Mutating an antibody against a bacterial cupin protein

The target is a bacterial Cupin type-2 domain-containing protein, or possibly one domain of it: MQVTTQETAQQTVVTVRPQEKLATVQHLPYFIGLSAATAGTRGLAMHLVVVPPGGRGEPHVHVGYETGIYILEGRIETRYGPGLAESVINEPGDFVFIPPGVPHQPVNLSATEPARAVIARNDANEADRVVPYDPREASASQ

The starting antibody Fv, numbered sequentially along each chain, is: VH: QVQLQESGPGLVEPSGTLSLTCAVSGGSVNESFFWTWVRQTPGTGLEWIGEIFMLEFDFYNPSLKSRVTISVDKSKNQFSLKLSSVIAADTAAYYCARHDFSKFYYAYWGQGTLVTVSS VL: DIQMTQSPSSLSASVGDRVSITCRASQNINYWLNWYQQKPGKAPKLLINAATKLESGVPSRVSGSGSGTDFTLTISSLQSEDFATYYCQQYRISHNTFGQGTKVEIK

Computed backbone of the complex, before any changes:
């Protein structure tokens, strides 16, 4: 019987204080915020991401969902597109949109300062649909 | 190369506080790694206690969370474990370790130190 | 919490034997699993990360396989230095959990 559970979940404000981190294909520290598991969301995930000094995420693609990013701290070079041939530098206060299917890789350009961002995705269970991307296979890239 | 060394009293009275320090050499506690404590008994094997990342993000085993604190002393290049209200079941070998954020495994461990809770 | 169950809890084998140790997760952990070896009086040593990736310096007779919930560590031809206790460890979620261990003893 799921009708009462669904109605009850929508009537409660849920606060999540990150208590767990999630292993990710991009090999970056993700601190779990909002998801189906933590807050009962149906179409939203939101997490804190840290790119440590000198760090970078692994190249990857998001399958079937959109990603929005808000830069809280630090500077990130976002490499993207086939072969990761394009790039943009994002700074605190920037909003970044990554369409589904676009290969990308975040790179922290500082050897001494972390970069921090909030990410949002329109999929409540998105973590299992991140796919590694090999930029050397540009003819096979998405 | 990073080396980790546990130190602290090997004997703690019941109800007391277990207090251990991990000295870090060949690297800095201020580096972006997870600084971890693990314990081991012959009966229960390896048990993750908790860890701290960037002096800011701490995570604890739910079964120990009410009694445990992990902290960092940057000036001494050390991180520490405190476990309050100890009981006989807290008798174990205690290890400090370093967890690499990008690979999520413990490549560097201390030698371990036995702590006995006297009855 | 993700429970990790290893089997067997111990086994006896001779030099040259092929041995396999299994690890089962209580829920899907994809490939986020490590294998460690521990000898008496020593800290654990990482052998395999990400279920199948052999660490530098680990002999090629050691291999890992599996994904999802079922994982296997295999030693294809046991050597004298392989008598030890082996642990799996999940790291999909930050409350990292270890299997109970498998002791590999000389027959």
């Amino acid at each position: 019987m799921q009708v009462t559970t669904q109605e009850t979940a929508q009537q409660t404000v849920v606060t999540v204080r990150p208590q767990e981190k999630l292993a990710t294909v991009q090999h970056l520290p993700y601190f779990i915020g909002l998801s189906a598991a933590t807050a009962g969301t149906r179409g939203l995930a939101m997490h804190l991401v840290v790119v440590p000094p000198g760090g970078r995420g692994e190249p990857h693609v998001h399958v079937g969902y959109e990603t929005g990013i808000y830069i809280l701290e630090g500077r990130i070079e976002t490499r993207y597109g086939p072969g990761l041939a394009e790039s943009v530098i994002n700074e605190p206060g920037d909003f970044v949109f990554i369409p589904p299917g676009v290969p990308h890789q975040p790179v922290n350009l500082s050897a001494t300062e972390p970069a921090r961002a909030v990410i949002a995705r329109n999929d409540a269970n998105e973590a299992d649909r991140v796919v590694p991307y090999d930029p050397r296979e540009a003819s096979a890239s998405q | 190369q990073v080396q980790l060394q546990e130190s602290g009293p090997g004997l703690v009275e019941p109800s007391g506080t277990l207090s251990l320090t991990c000295a870090v050499s060949g690297g800095s506690v201020n580096e972006s790694f997870f600084w971890t404590w693990v314990r081991q008994t012959p009966g229960t094997g390896l048990e993750w206690i908790g860890e701290i990342f960037m002096l800011e993000f701490d995570f604890y085993n739910p079964s120990l969370k009410s009694r445990v604190t992990i902290s960092v002393d940057k000036s001494k290049n050390q991180f520490s474990l405190k476990l309050s209200s100890v009981i006989a079941a807290d008798t174990a070998a205690y290890y400090c370790a370093r967890h690499d954020f990008s690979k999520f495994y413990y490549a560097y461990w201390g030698q371990g130190t036995l702590v006995t809770v006297s009855s | 919490d993700i429970q990790m169950t290893q089997s067997p809890s111990s086994l006896s084998a001779s030099v040259g034997d092929r041995v396999s140790i299994t690890c089962r997760a209580s829920q899907n952990i994809n490939y986020w699993l490590n294998w460690y070896q521990q000898k008496p009086g020593k800290a654990p040593k990482l052998l395999i990360n990400a279920a199948t990736k052999l660490e530098s310096g680990v002999p090629s007779r050691v291999s890992g396989s599996g994904s999802g919930t079922d994982f296997t560590l295999t030693i294809s031809s046991l050597q004298s230095e392989d008598f030890a206790t082996y642990y799996c460890q999940q790291y999909r979620i930050s409350h990292n959990t270890f299997g109970q261990g498998t002791k590999v003893e000389i027959k």

All structures and binding effects described here are computed predictions, and none has been checked by experiment.

The first variant changes heavy-chain phenylalanine 34 to tyrosine and light-chain serine 94 to alanine, and its predicted affinity is far lower than that of the starting design. Both original residues, in CDR-H1 and CDR-L3 respectively, lie against target Lys21, and the serine also hydrogen bonds to that lysine's backbone. The variant cannot be placed reliably on the target, so the cause could be the added hydroxyl, the removed one, or both.

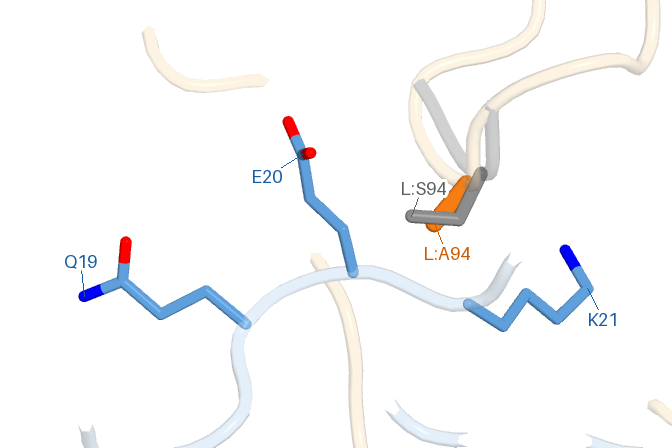
Light-chain serine 94 to alanine, overlaid on the starting pose near target Gln19, Glu20 and Lys21, with the old side chain gray, the new one orange and the target residues blue. These views use one predicted model apiece and draw its polar contacts as dashes; the description keeps to bonds found in a majority of the models.

Changing heavy-chain serine 32 to alanine in CDR-H1 is predicted to be harmless but no real gain. Either side chain rests against target Pro52, which suggests that the hydroxyl contributes little. The starting design remains the current lead.

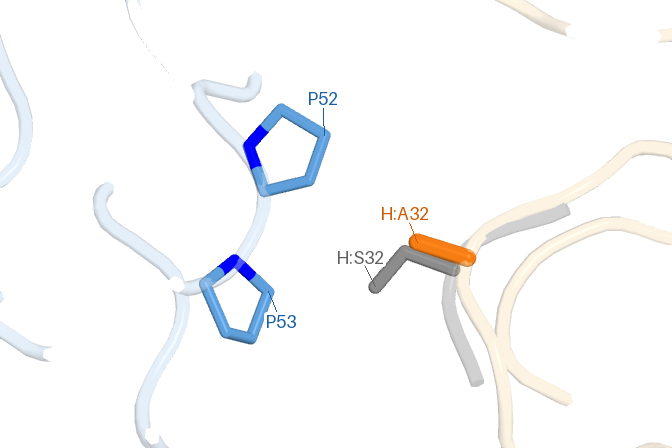
Heavy-chain serine 32 to alanine, beside target Pro52 and Pro53.

Mutating heavy-chain phenylalanine 101 to alanine in CDR-H3 leaves predicted affinity about the same. The ring covers target Pro29 and Pro52, while alanine reaches only Pro29. New packing by heavy-chain Phe34 and Phe53 may make up the difference. The mutation is not kept.

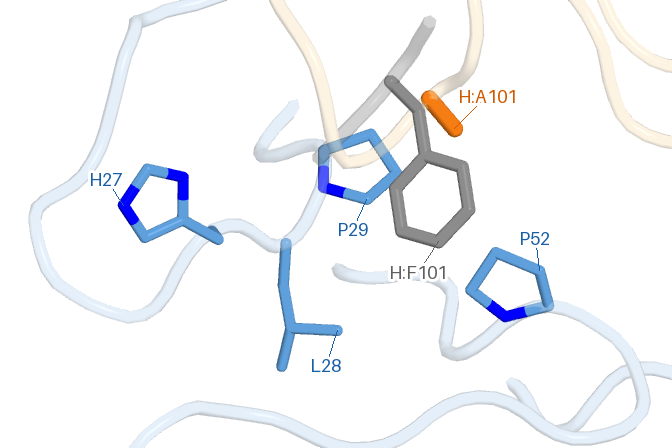
Heavy-chain phenylalanine 101 to alanine, with target His27, Leu28, Pro29 and Pro52.

The next variant takes light-chain serine 94 to tryptophan and is expected to be a much weaker binder. Serine holds the backbone of target Lys21 through both its own backbone and its hydroxyl. A bulky indole probably cannot fit so close to the target strand, though there is no dependable model of the complex to confirm this.

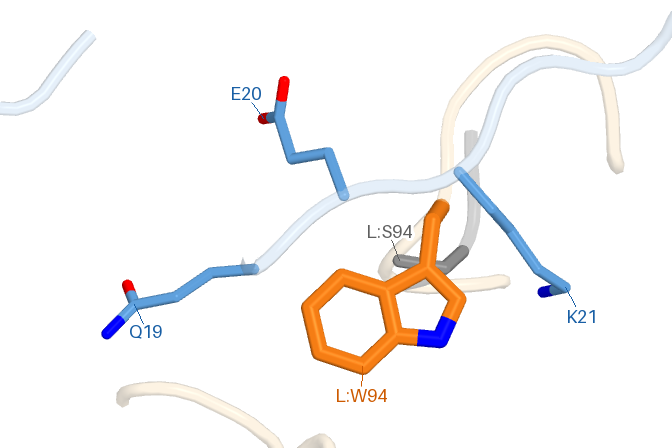
Light-chain serine 94 to tryptophan, near target Gln19, Glu20 and Lys21.

Two light-chain mutations in CDR-L1, tyrosine 31 to aspartate and tryptophan 32 to phenylalanine, are together predicted to be helpful. Tyr31 only grazes target Val25, and the aspartate has no lasting contact. Phe32 covers target Ala23, Thr24 and Val25 just as tryptophan does, so a smaller ring appears sufficient. Heavy-chain packing also shifts, but the contacts do not clearly explain the gain or assign it to either mutation. This variant becomes the current lead.

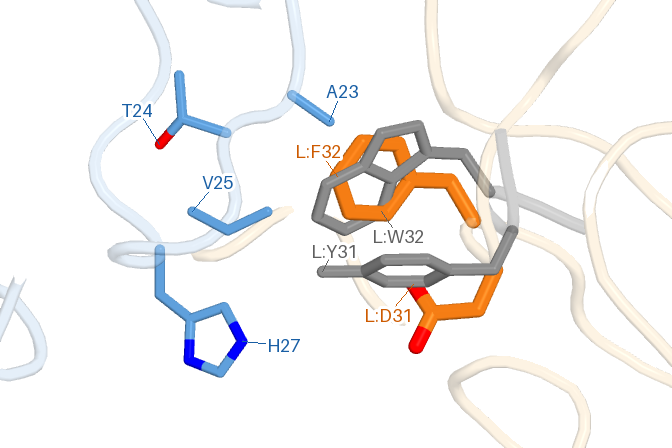
Light-chain tyrosine 31 to aspartate and tryptophan 32 to phenylalanine, with target Ala23, Thr24, Val25 and His27.

With light-chain arginine 92 changed to histidine in CDR-L3, predicted affinity falls far below that of the current lead. Histidine keeps the backbone hydrogen bond with target Ala23 but gives up the salt bridge to target Asp128, as might be expected of a shorter, mostly neutral side chain. Nearby, light-chain Ser94 loses its side-chain hydrogen bond to the backbone of target Lys21. Both losses may contribute, and the arginine stays.

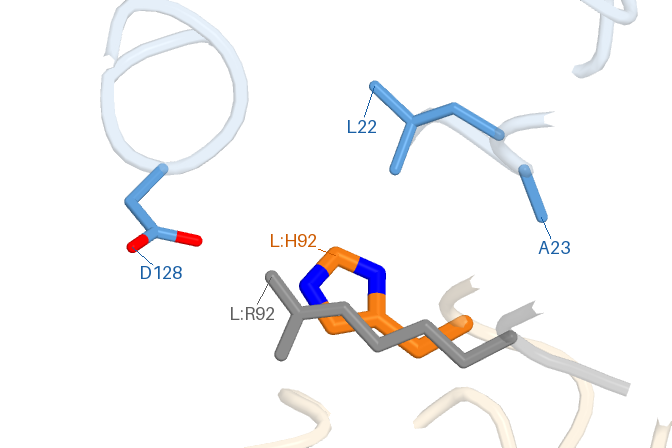
Light-chain arginine 92 to histidine, alongside target Leu22, Ala23 and Asp128.

Heavy-chain serine 32 to alanine comes up again, now on the current lead, and is predicted to be neutral. The contact with target Pro52 persists and nothing else shifts, so the serine is retained.

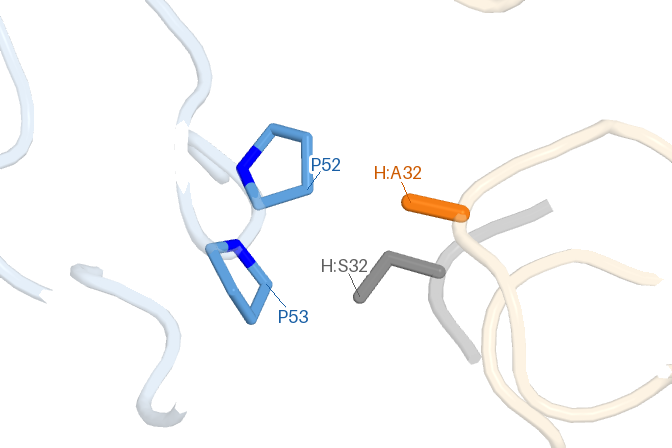
Heavy-chain serine 32 to alanine, with target Pro52 and Pro53.

Combining heavy-chain phenylalanine 34 to tyrosine with heavy-chain phenylalanine 101 to methionine is predicted to be very harmful. In the current lead, Phe34 touches target Lys21, and Phe101 lies over target Leu28, Pro29 and Pro52. The variant yields no trustworthy binding geometry. Suspicion falls on Tyr34, because position 101 tolerates alanine and both variants carrying this tyrosine fare badly, but it is never tested alone.

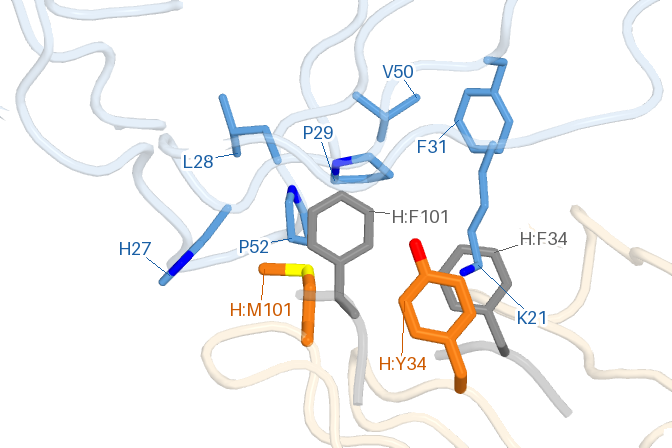
Heavy-chain phenylalanine 34 to tyrosine and phenylalanine 101 to methionine, among target residues including Lys21, Leu28, Pro29 and Pro52.

A CDR-L3 variant with light-chain isoleucine 93 to arginine and histidine 95 to proline is expected to be a stronger binder. Isoleucine offers only a nonpolar surface to target Glu20. Arginine forms salt bridges with target Glu20 and Glu126 and also lies against target Leu22, while some packing by light-chain Tyr91 and Ser94 is lost. Matching this acidic patch with a positive charge is a plausible source of the gain. Neither residue at position 95 makes steady contact, though proline could help by stiffening the loop. Both mutations enter the current lead.

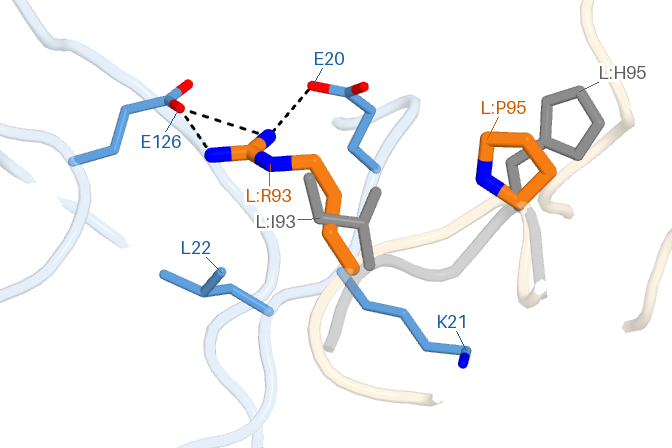
Light-chain isoleucine 93 to arginine and histidine 95 to proline, with target Glu20, Lys21, Leu22 and Glu126.

Taking heavy-chain phenylalanine 101 to tyrosine makes little difference to predicted affinity. The ring still sits on target Pro29 and Pro52, touches Leu28, and now hydrogen bonds to the backbone of target Val50. That bond may only repay the cost of taking the hydroxyl out of water. The current lead keeps phenylalanine.

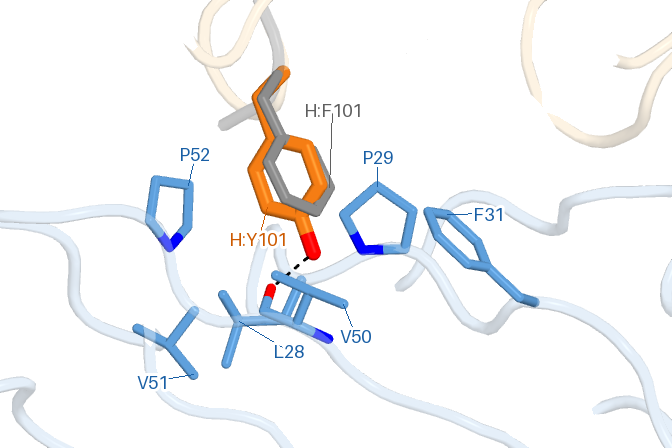
Heavy-chain phenylalanine 101 to tyrosine, near target residues including Leu28, Pro29, Val50 and Pro52.

In CDR-H2, heavy-chain methionine 54 to leucine is predicted to be harmless, with no advantage. Methionine spans target Val50 and Pro114, whereas the shorter, branched leucine meets only Pro114. The missing contact seems dispensable, perhaps because neighboring heavy-chain rings also cover Val50. This mutation is not carried forward.

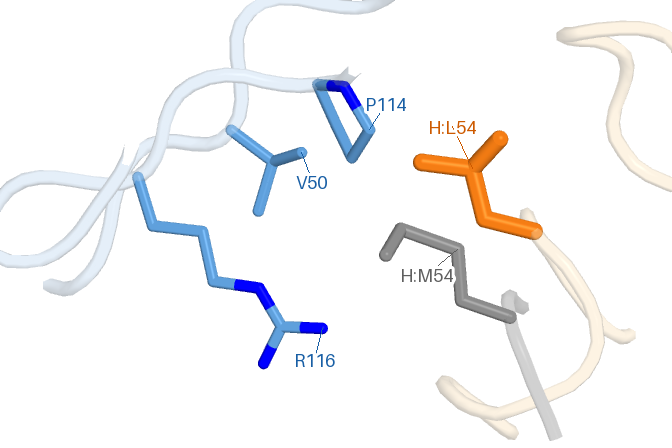
Heavy-chain methionine 54 to leucine, beside target Val50, Pro114 and Arg116.

Changing light-chain serine 94 to glutamine lowers predicted affinity. Glutamine finds hydrogen bonds to target Gln19, Glu20 and Lys21, but the backbone-to-backbone bond with Lys21 disappears, as does the one between light-chain Arg92 and target Ala23. The longer side chain likely pushes CDR-L3 out of its close pairing with the target, a reading that also fits the tryptophan result. Serine stays.

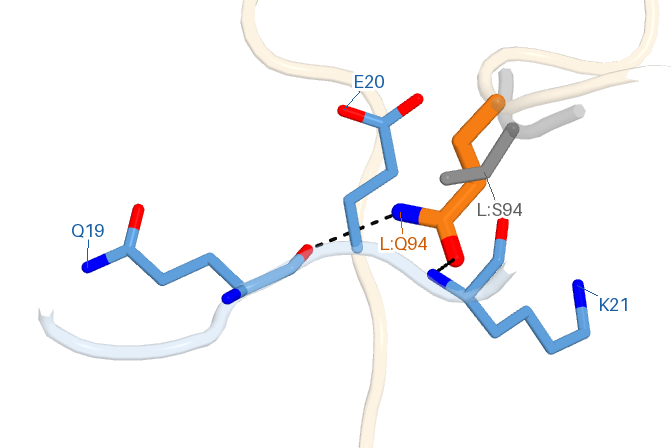
Light-chain serine 94 to glutamine, with target Gln19, Glu20 and Lys21.

Mutating heavy-chain histidine 99 to glutamate in CDR-H3 gives higher predicted affinity. Histidine hardly reaches target Lys21, while glutamate forms a salt bridge with it, joining the one from heavy-chain Glu51. Heavy-chain Phe104 also settles against this lysine, although heavy-chain Ser102 trades its hydrogen bond to target His27 for packing. Better charge pairing around the lysine is the likely benefit, and the variant becomes the current lead.

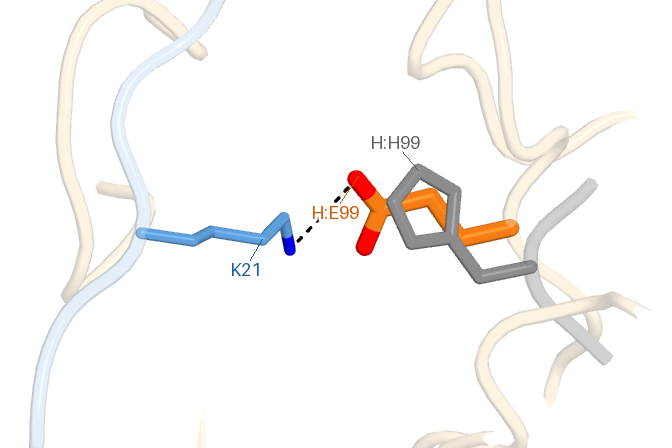
Heavy-chain histidine 99 to glutamate, next to target Lys21.

A variant with heavy-chain phenylalanine 59 to tyrosine and phenylalanine 104 to proline is expected to be a weaker binder. In CDR-H2, Tyr59 keeps target Gln19, Glu20 and Phe31 and adds Pro18, but loses Lys21. In CDR-H3, Phe104 covers target Lys21, Ala23 and Pro29, whereas proline merely brushes Lys21. Poorer packing around the lysine may be responsible, though the two mutations cannot be separated. Neither is kept.

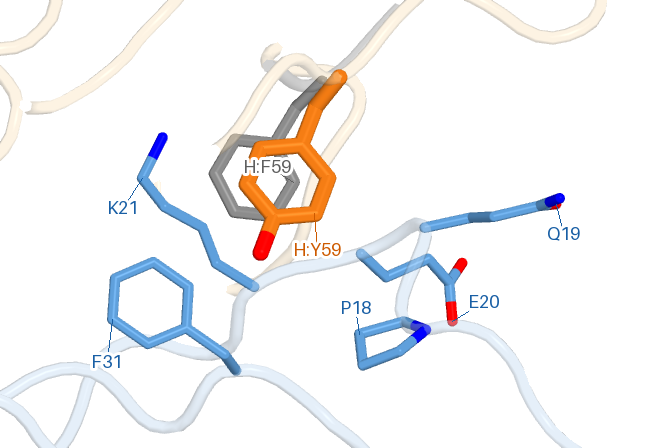
Heavy-chain phenylalanine 59 to tyrosine, with target Pro18, Gln19, Glu20, Lys21 and Phe31.

Pairing heavy-chain serine 32 to glycine with heavy-chain phenylalanine 57 to tyrosine leaves predicted affinity essentially unchanged. Glycine nearly loses touch with target Pro52. Tyr57, in CDR-H2, preserves the ring's contacts with target Phe31, Leu48, Val50 and Arg116 and adds a hydrogen bond to Arg116. The effects may cancel or may both be small, and the current lead stands.

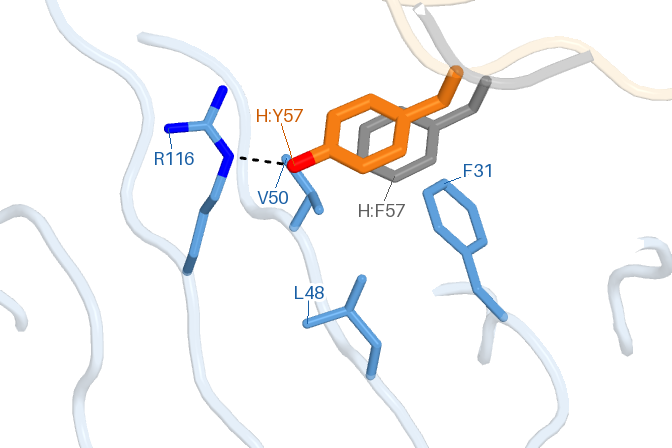
Heavy-chain phenylalanine 57 to tyrosine, among target Phe31, Leu48, Val50 and Arg116.

Changing heavy-chain phenylalanine 104 to aspartate together with light-chain phenylalanine 32 to aspartate is predicted to be severely harmful. Heavy-chain Asp104 holds none of the ring's contacts with target Lys21, Ala23 and Pro29. Light-chain Asp32 gives up the packing along target Ala23 to Val25 and only skims Ala23 and His27. The salt bridge from heavy-chain Glu99 to target Lys21 also breaks. Small charged groups are probably poor substitutes for rings on this largely nonpolar surface, though each mutation's share is unknown. Both are discarded.

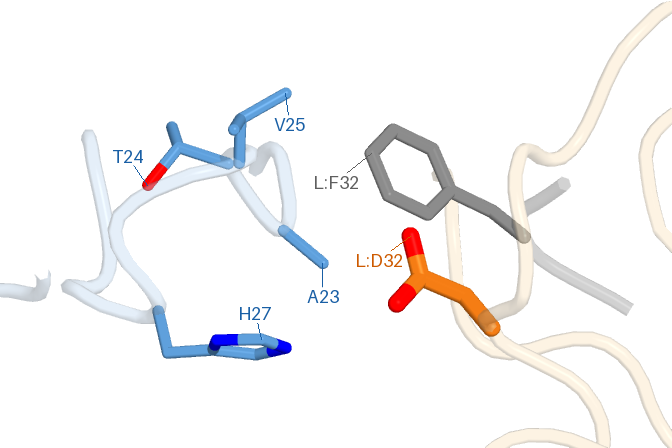
Light-chain phenylalanine 32 to aspartate, near target Ala23, Thr24, Val25 and His27.

The best design overall carries heavy-chain histidine 99 to glutamate, plus light-chain tyrosine 31 to aspartate, tryptophan 32 to phenylalanine, isoleucine 93 to arginine and histidine 95 to proline. Its interface is modeled with confidence, and its predicted affinity is far higher than that of the starting design.

Its sequence is: VH: QVQLQESGPGLVEPSGTLSLTCAVSGGSVNESFFWTWVRQTPGTGLEWIGEIFMLEFDFYNPSLKSRVTISVDKSKNQFSLKLSSVIAADTAAYYCAREDFSKFYYAYWGQGTLVTVSS VL: DIQMTQSPSSLSASVGDRVSITCRASQNINDFLNWYQQKPGKAPKLLINAATKLESGVPSRVSGSGSGTDFTLTISSLQSEDFATYYCQQYRRSPNTFGQGTKVEIK

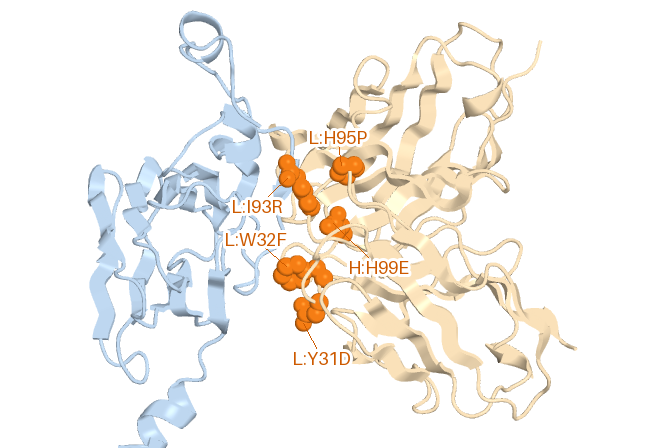
The whole final complex, with the target pale blue, the antibody pale orange and the side chains that differ from the start as orange spheres.

Against this target, the predictions favor matched charges with aromatic packing around them. Target Lys21 is central, and is best served by acidic side chains at heavy-chain 51 and 99 and phenylalanines at heavy-chain 34, 59 and 104. Arginine at light-chain 93, tested only alongside Pro95, suits target Glu20 and Glu126, while heavy-chain Glu56 pairs with target Arg116. Rings at heavy-chain 53 and 57 cover the patch around target Phe31 and Val50, and a ring at light-chain 32 covers target Ala23 to Val25.

The predictions also favor keeping CDR-L3 paired with the target backbone, with serine at light-chain 94. Arginine is preferred over histidine at light-chain 92, although its salt bridge to target Asp128 is not among the final contacts. The changes to avoid are larger residues at light-chain 94 and, on the evidence of paired mutations, tyrosine at heavy-chain 34 or loss of the aromatic rings at heavy-chain 104 and light-chain 32. Heavy-chain 32, 54 and 101 tolerate some substitution, and an extra hydrogen bond does not by itself raise predicted affinity.